# Fitting a nanobody to the strands of a tail protein

How can one binder satisfy exposed backbone, nonpolar side chains and charges of both signs? This site, mostly strands on a metagenomic tail protein (possibly a single domain of it), presents them all, and any polar group that loses its water needs a new partner.

Target sequence: MMDRKQADRIIALLERIADTYPAREDIQFFTPDTDTVPAGTALTVTFTLRRDFEIVITELYCDTRANCSYYWIFGGVKYELNEVAFSHGKRLREGGDWNIILRISNTGTTDVEVGYYLKGWARRKG

Starting nanobody: QVQLQESGGGLVQAGGSLRLSCAASGRSISDFNIGWFRQAPGKEREFVAAVNGYGGTTYYADSVKGRFTISRDNAKNTVFLQMNSLKPEDTAVYYCAGDIIDGNPYRPSRYYYWGKGTQVTVSS

Here is the predicted structure of the unmutated complex.
């Protein structure tokens, strides 16, 4: 027979697992795309988050290209990343920036095609 | 897990009407931004219409505006595409697509979930 203290501990551990990994009913997303960044310009790509959902980003990706640089903005913070996979996901909280922004700058003399994506899951707020 | 399924395709004479349905198994259709895309043989997939999950804003390709109407019926858990004044040029496989991230509704790459498609054939 499990006592109350053991039951409480097991419930707490299950809650941690549920917050870390997607459940079967969670909605997955993967937004691959490609755009041209003209020479000497910058491109801004905006992904808008649903406020009625908790969103966990598991991967952010943007091609590395000569004479191009990029960064991501989410939760009000700038991230300059060469390769991005969040081993436990990045959870975006209420009250933060509802947009995820990718900015790609091309300082070269030729137009460059750049691929990028977001990947993760979402669950409806309780 | 989540599956989108189209229905309502078929053969119809020019000037006629069809109503396509998109249903989501195991989830509320209101969770999704829903887009309709179509692909004729030998052509690239093209945007037809979309409705976002929040606010219900609708979007239409110029080629279908005024003839097609997209709507969401939460009680039936279904998004409908009412297609009126059909033309032979509307002949295509029609796909329902869904995504939770708001973005550019016109791009197929912005949609994670896709149905298998339903054939619409408009005879002259």
């Amino acid at each position: 027979m499990m006592d109350r203290k053991q039951a409480d501990r097991i419930i707490a551990l299950l809650e941690r697992i549920a917050d870390t990994y997607p459940a079967r009913e969670d909605i997955q997303f993967f937004t691959p795309d490609t755009d041209t960044v003209p020479a000497g310009t910058a491109l801004t790509v905006t992904f808008t988050l649903r406020r009625d959902f908790e969103i966990v980003i598991t991967e952010l990706y943007c091609d590395t290209r000569a004479n191009c640089s990029y960064y991501w903005i989410f939760g009000g913070v700038k991230y300059e990343l060469n390769e991005v996979a969040f081993s436990h996901g990045k959870r975006l909280r209420e009250g933060g920036d509802w947009n995820i922004i990718l900015r790609i700058s091309n300082t070269g003399t030729t137009d460059v095609e750049v691929g990028y994506y977001l990947k993760g899951w979402a669950r409806r707020k309780g | 897990q989540v599956q989108l399924q189209e229905s309502g395709g078929g053969l119809v004479q020019a000037g006629g009407s069809l109503r396509l349905s998109c249903a989501a198994s195991g989830r509320s259709i209101s969770d999704f931004n829903i887009g309709w895309f179509r692909q004729a043989p030998g052509k690239e997939r093209e945007f037809v219409a979309a409705v976002n999950g929040y606010g219900g804003t609708t979007y239409y390709a110029d080629s279908v505006k005024g003839r097609f109407t997209i709507s969401r019926d939460n009680a039936k858990n279904t998004v409908f595409l009412q297609m009126n004044s059909l033309k032979p040029e509307d002949t295509a496989v029609y796909y329902c697509a869904g995504d939770i991230i708001d973005g550019n509704p016109y791009r197929p790459s912005r949609y994670y979930y896709w149905g298998k498609g339903t054939q619409v054939t408009v005879s002259s």

All structures and binding outcomes here are computed; none comes from an assay. Residues are numbered sequentially along each chain, without an antibody scheme. Each variant is built on the incumbent, the best design so far, and its edits carry forward only if it improves on that design.

## D31→S

Q: Would D31→S be preferred over the starting design?

A: No, the starting design is predicted to bind better. In CDR1, D31 forms a salt bridge with target R124, rests against I27 and F53, and hydrogen-bonds to R50 through its backbone. Serine yields no reliable binding arrangement, perhaps because the charge pair helps position the loop.

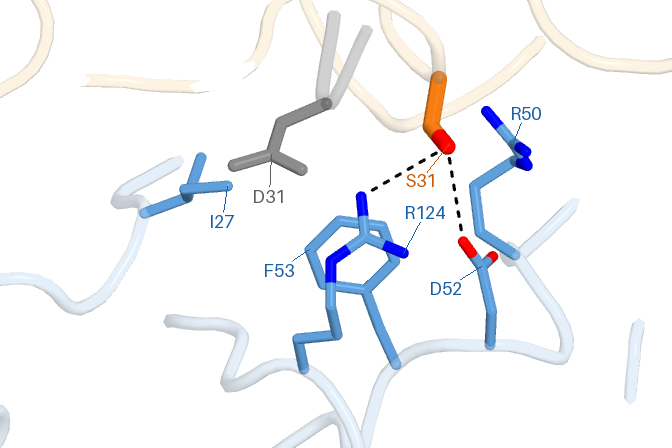
D31→S is shown with the old side chain gray, the new one orange, and target I27, R50, F53 and R124 blue. Throughout, dashed lines are the polar contacts of just the one model drawn; the description keeps to bonds found in a majority of the models.

## R110→W

Q: Is R110→W enhancing, neutral or detrimental for affinity?

A: Strongly enhancing, by prediction, and this variant becomes the incumbent. The CDR3 arginine offers only a salt bridge to target D33. Tryptophan hydrogen-bonds to that same aspartate while lying against it and target T31, V45 and F47. Covering this largely nonpolar patch probably outweighs the lost charge pair.

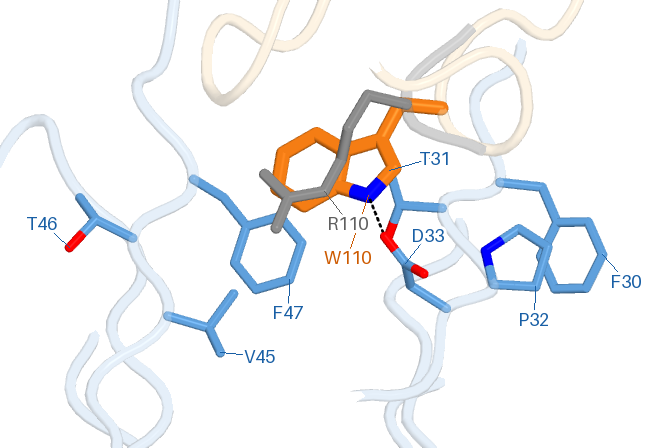
R110→W is shown with target T31, D33, V45 and F47.

## Y112→Q

Q: Could you tell me whether Y112→Q binds more tightly or more loosely than the incumbent?

A: Far more loosely, as modelled. In CDR3, Y112 lies along target Q28, F29 and F30 and hydrogen-bonds to Q28. Glutamine bonds to the F30 backbone but lets go of Q28, and binder I100 loses target F53. The new bond seems a poor substitute for a ring.

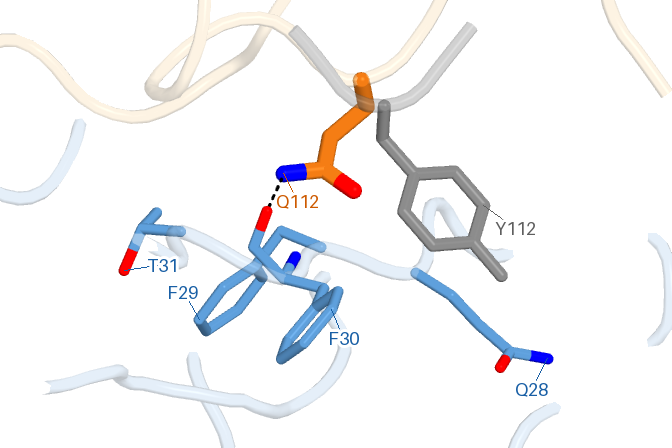
Y112→Q is shown with target Q28, F29 and F30.

## N33→W

Q: Does N33→W gain or lose affinity?

A: It loses a great deal of predicted affinity. Binder N33, in CDR1, only grazes target R50, and with tryptophan the nanobody cannot be placed with confidence. The ring may be too bulky, but the contacts do not establish a cause.

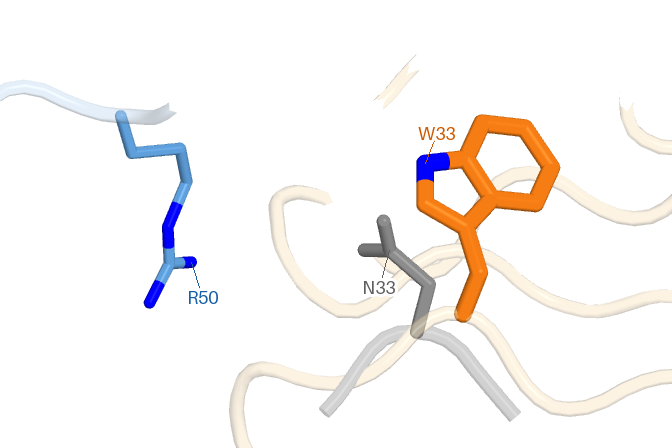
N33→W is shown with target R50.

## Y112→K

Q: What happens to binding with Y112→K?

A: It is predicted to fall sharply. Tyrosine covers target Q28, F29 and F30, whereas lysine gives no dependable complex to inspect. A flexible, charged chain plausibly suits this stretch less than a flat ring does.

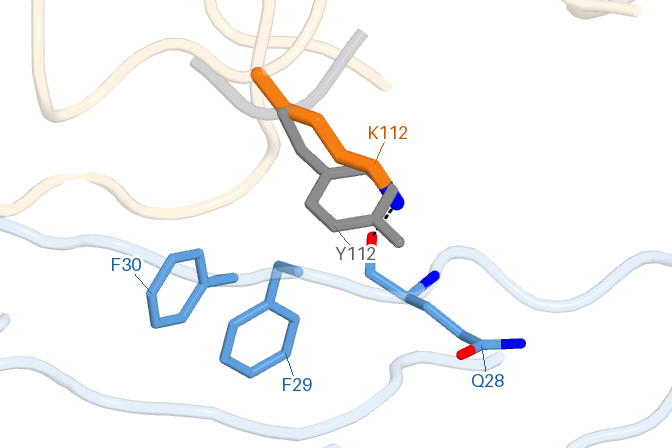
Y112→K is shown with target Q28, F29 and F30.

## Y54→E

Q: Does Y54→E make the association less stable?

A: No, computed stability is about the same, so the incumbent stays. In CDR2, Y54 leans on target R50. Glutamate keeps that contact and adds a salt bridge, but approaches the target's negative D52. Attraction and repulsion may cancel.

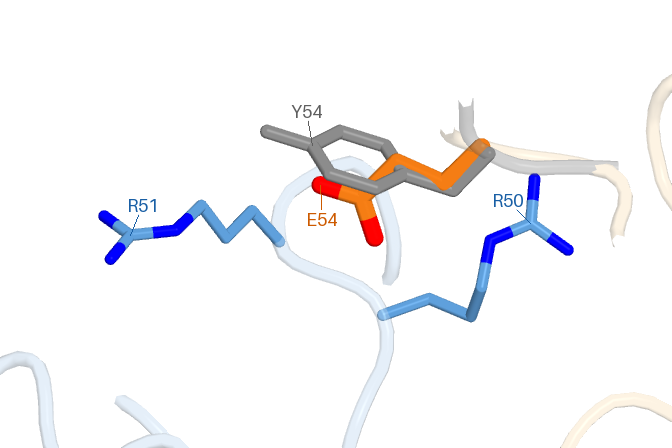
Y54→E is shown with target R50 and R51.

## N104→R

Q: Would N104→R be preferred over the incumbent?

A: Yes, it is predicted to bind better and is carried forward. In CDR3, N104 has no consistent partner on the target. Arginine forms salt bridges with target D33 and D35 and hydrogen-bonds to Y116. Reaching this acidic pair apparently outweighs binder R107's lost packing against D33.

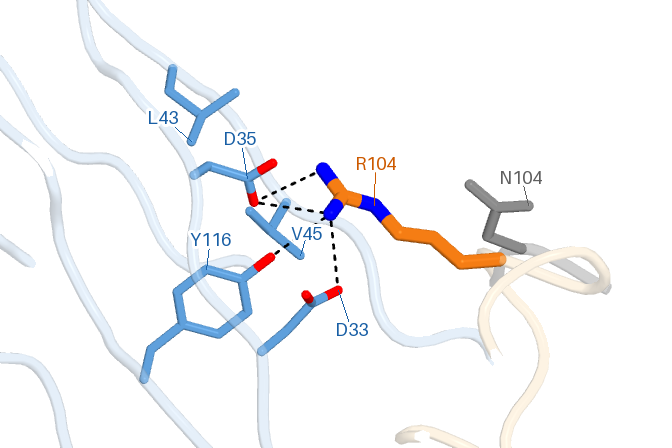
N104→R is shown with target D33, D35 and Y116.

## Y112→E

Q: How would you classify Y112→E: enhancing, neutral or detrimental?

A: Detrimental to predicted affinity. Glutamate merely brushes target Q28, F29 and F30 and lacks tyrosine's hydrogen bond to Q28. A carboxylate probably prefers water to these phenylalanines.

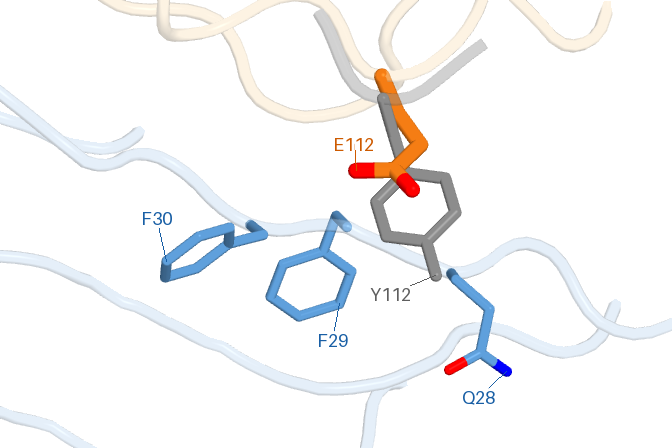
Y112→E is shown with target Q28, F29 and F30.

## I101→V/D102→T

Q: Would you say I101→V/D102→T binds more tightly or more loosely?

A: More tightly, as modelled, and both CDR3 edits join the incumbent. Valine retains target F29 and F47 but gives up T31. Threonine keeps the backbone-to-backbone hydrogen bond with target T48, without aspartate's packing there. Contacts are lost, so they do not explain the gain, and neither edit can be credited alone.

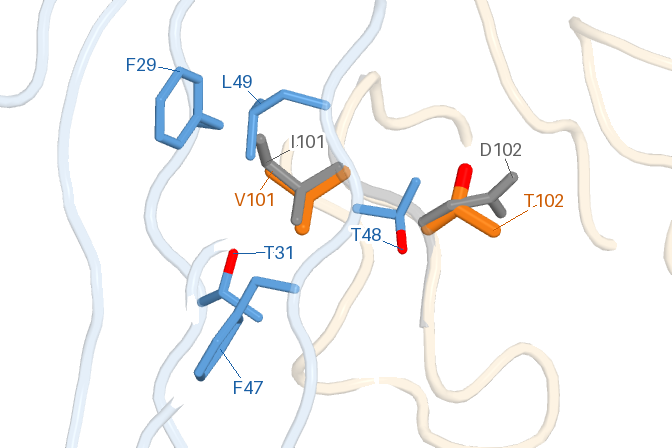
I101→V/D102→T is shown with target F29, T31, F47 and T48.

## S109→W

Q: Does S109→W gain or lose affinity against the incumbent?

A: It loses predicted affinity. In CDR3, S109 touches target P32 and hydrogen-bonds to its backbone. Tryptophan keeps both interactions and adds packing and a hydrogen bond with target D33. These contacts leave the loss unexplained: touching more of the target need not help.

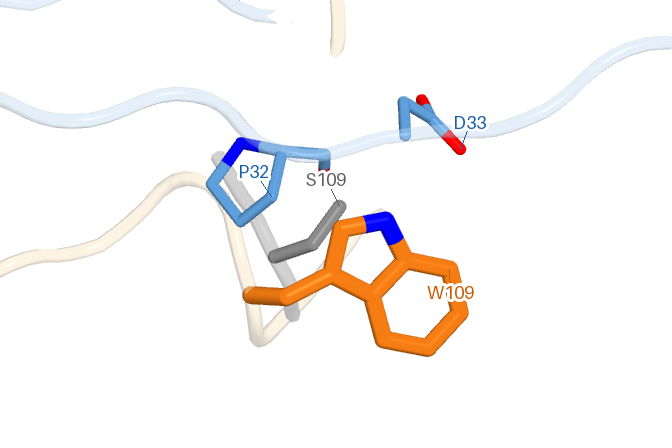
S109→W is shown with target P32 and D33.

## D31→N/V101→I

Q: What happens to binding with D31→N/V101→I?

A: It is expected to go down. Asparagine hydrogen-bonds to target D52 and still touches F53, but loses I27, R50 and the salt bridge to R124. Isoleucine adds target L49 to valine's contacts. The missing charge is a plausible cause, though this variant does not separate the edits.

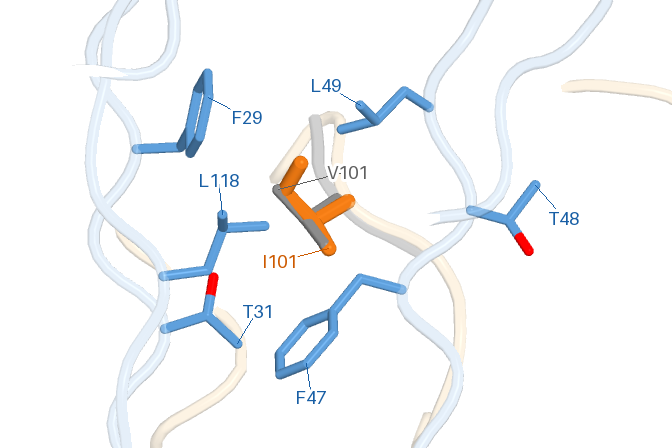
V101→I is shown with target F29, F47 and L49.

## Y112→W

Q: Does Y112→W make the association less stable?

A: Yes, the modelled association weakens. Tryptophan keeps target Q28 and F30 but misses F29, which tyrosine reaches. An aromatic ring alone seems insufficient; its shape probably matters too.

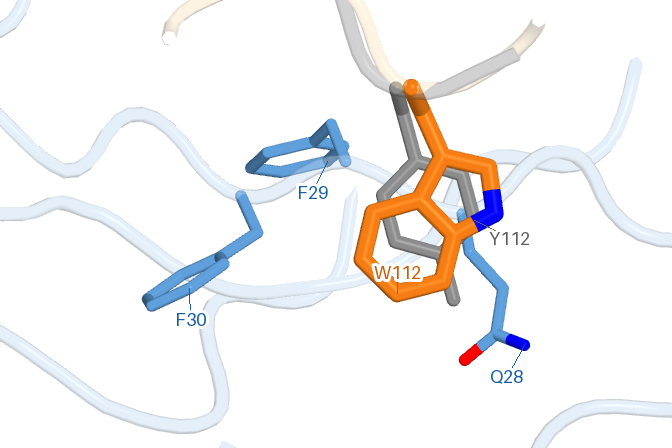
Y112→W is shown with target Q28, F29 and F30.

## G103→L

Q: Would G103→L be preferred for engaging the target?

A: No, the incumbent is predicted to bind far better. Glycine scarcely meets target T46. Leucine settles against it, while binder S109 loses its packing on target P32. Glycine permits backbone shapes that other residues resist, and CDR3 may need one here.

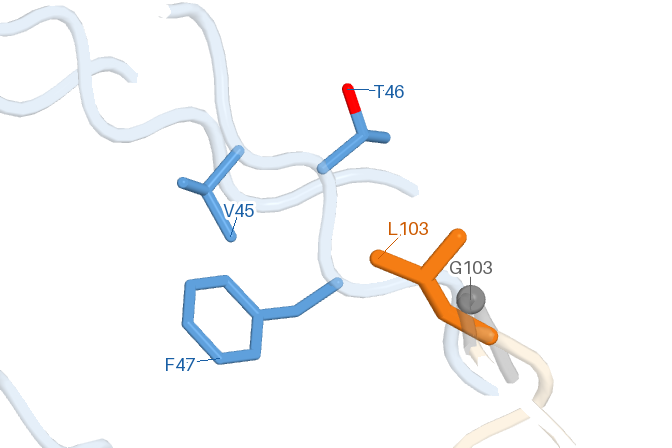
G103→L is shown with target V45, T46 and F47.

## V101→K

Q: Is the effect of V101→K enhancing, neutral or detrimental?

A: Detrimental, by prediction. Lysine keeps valine's contacts with target F29 and F47, reaches L49 and T31, and hydrogen-bonds to T31. Placing a charge among nonpolar side chains probably costs more than that bond repays.

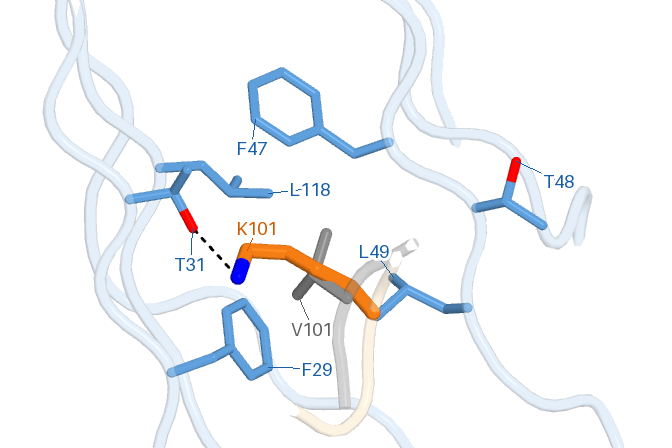
V101→K is shown with target F29, T31, F47 and L49.

## Y112→H

Q: Could you say whether Y112→H binds more tightly or more loosely?

A: More loosely in the prediction, unfortunately. Histidine retains target Q28 and F29 but loses F30. Its smaller ring seems unable to span the stretch that tyrosine covers.

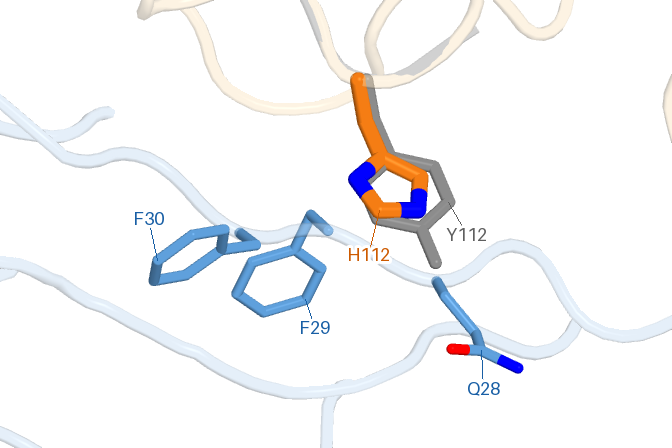
Y112→H is shown with target Q28, F29 and F30.

## D31→Q/G53→W

Q: Is affinity gained or lost with D31→Q/G53→W?

A: Predicted affinity is lost. Glutamine keeps target R50 and F53 but gives up I27 and the R124 salt bridge. In CDR2, tryptophan presses against target L49 and R50, where glycine hardly reaches R50. The lost charge, the added bulk or both could be responsible.

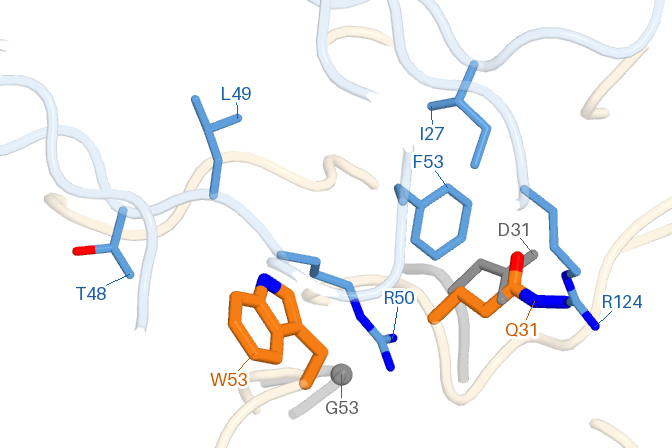
D31→Q/G53→W is shown with target I27, L49, R50, F53 and R124.

## D31→R/S109→E

Q: What happens to binding with D31→R/S109→E?

A: It is expected to drop steeply. Arginine forfeits the salt bridge to target R124 and sits beside the positive R50. Glutamate loses serine's hydrogen bond to target P32 and approaches the negative D33, while binder R107 loses its bridge to target D35. Both edits bring like charges together, so either may contribute.

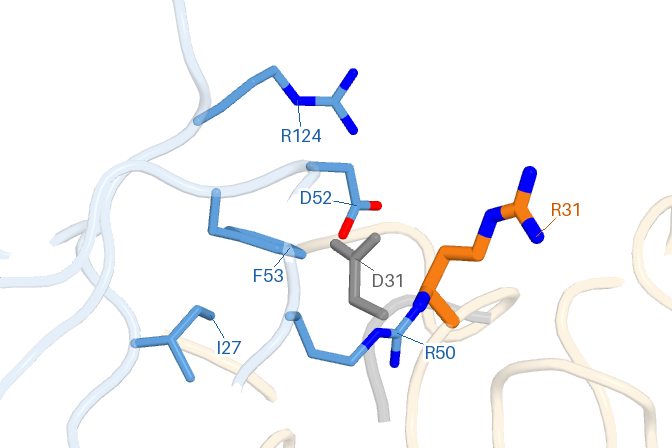
D31→R is shown with target R50, D52, F53 and R124.

## What this target wants

The best design carries R110→W/N104→R/I101→V/D102→T. It is predicted to bind far better than the start, with a confidently modelled interface.

Final sequence: QVQLQESGGGLVQAGGSLRLSCAASGRSISDFNIGWFRQAPGKEREFVAAVNGYGGTTYYADSVKGRFTISRDNAKNTVFLQMNSLKPEDTAVYYCAGDIVTGRPYRPSWYYYWGKGTQVTVSS

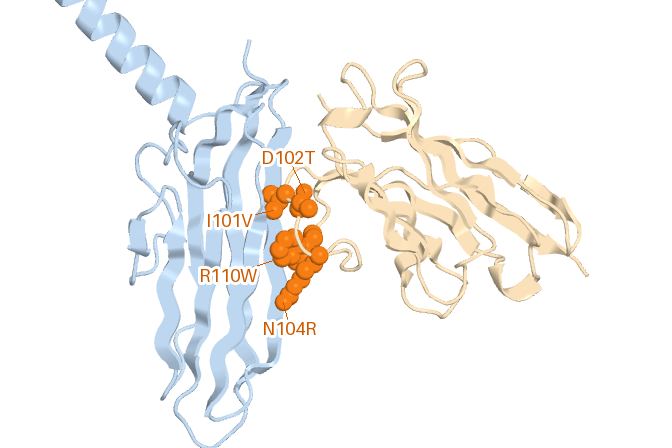
The final complex shows the target in pale blue and the binder in pale orange, with side chains changed from the start as orange spheres.

The predictions favor a CDR3 that covers the target's nonpolar strand surface. Binder W110 lies over target T31, V45 and F47, while binder I100 and V101 together cover target I27, F29, F47 and F53. Valine is favored in combination with T102, whose backbone pairs with target T48. At binder position 112, tyrosine spans target Q28 to F30 and outperforms every replacement tried.

Around this core, the predictions favor complementary charges: binder R104 and R107 facing target D33 and D35, and binder D31 facing target R124. They disfavor large side chains at binder positions 33, 103 and 109, lysine at 101, and every tested variant lacking D31. Avoid placing a new charge beside a like one, since even an added salt bridge may then bring no predicted gain.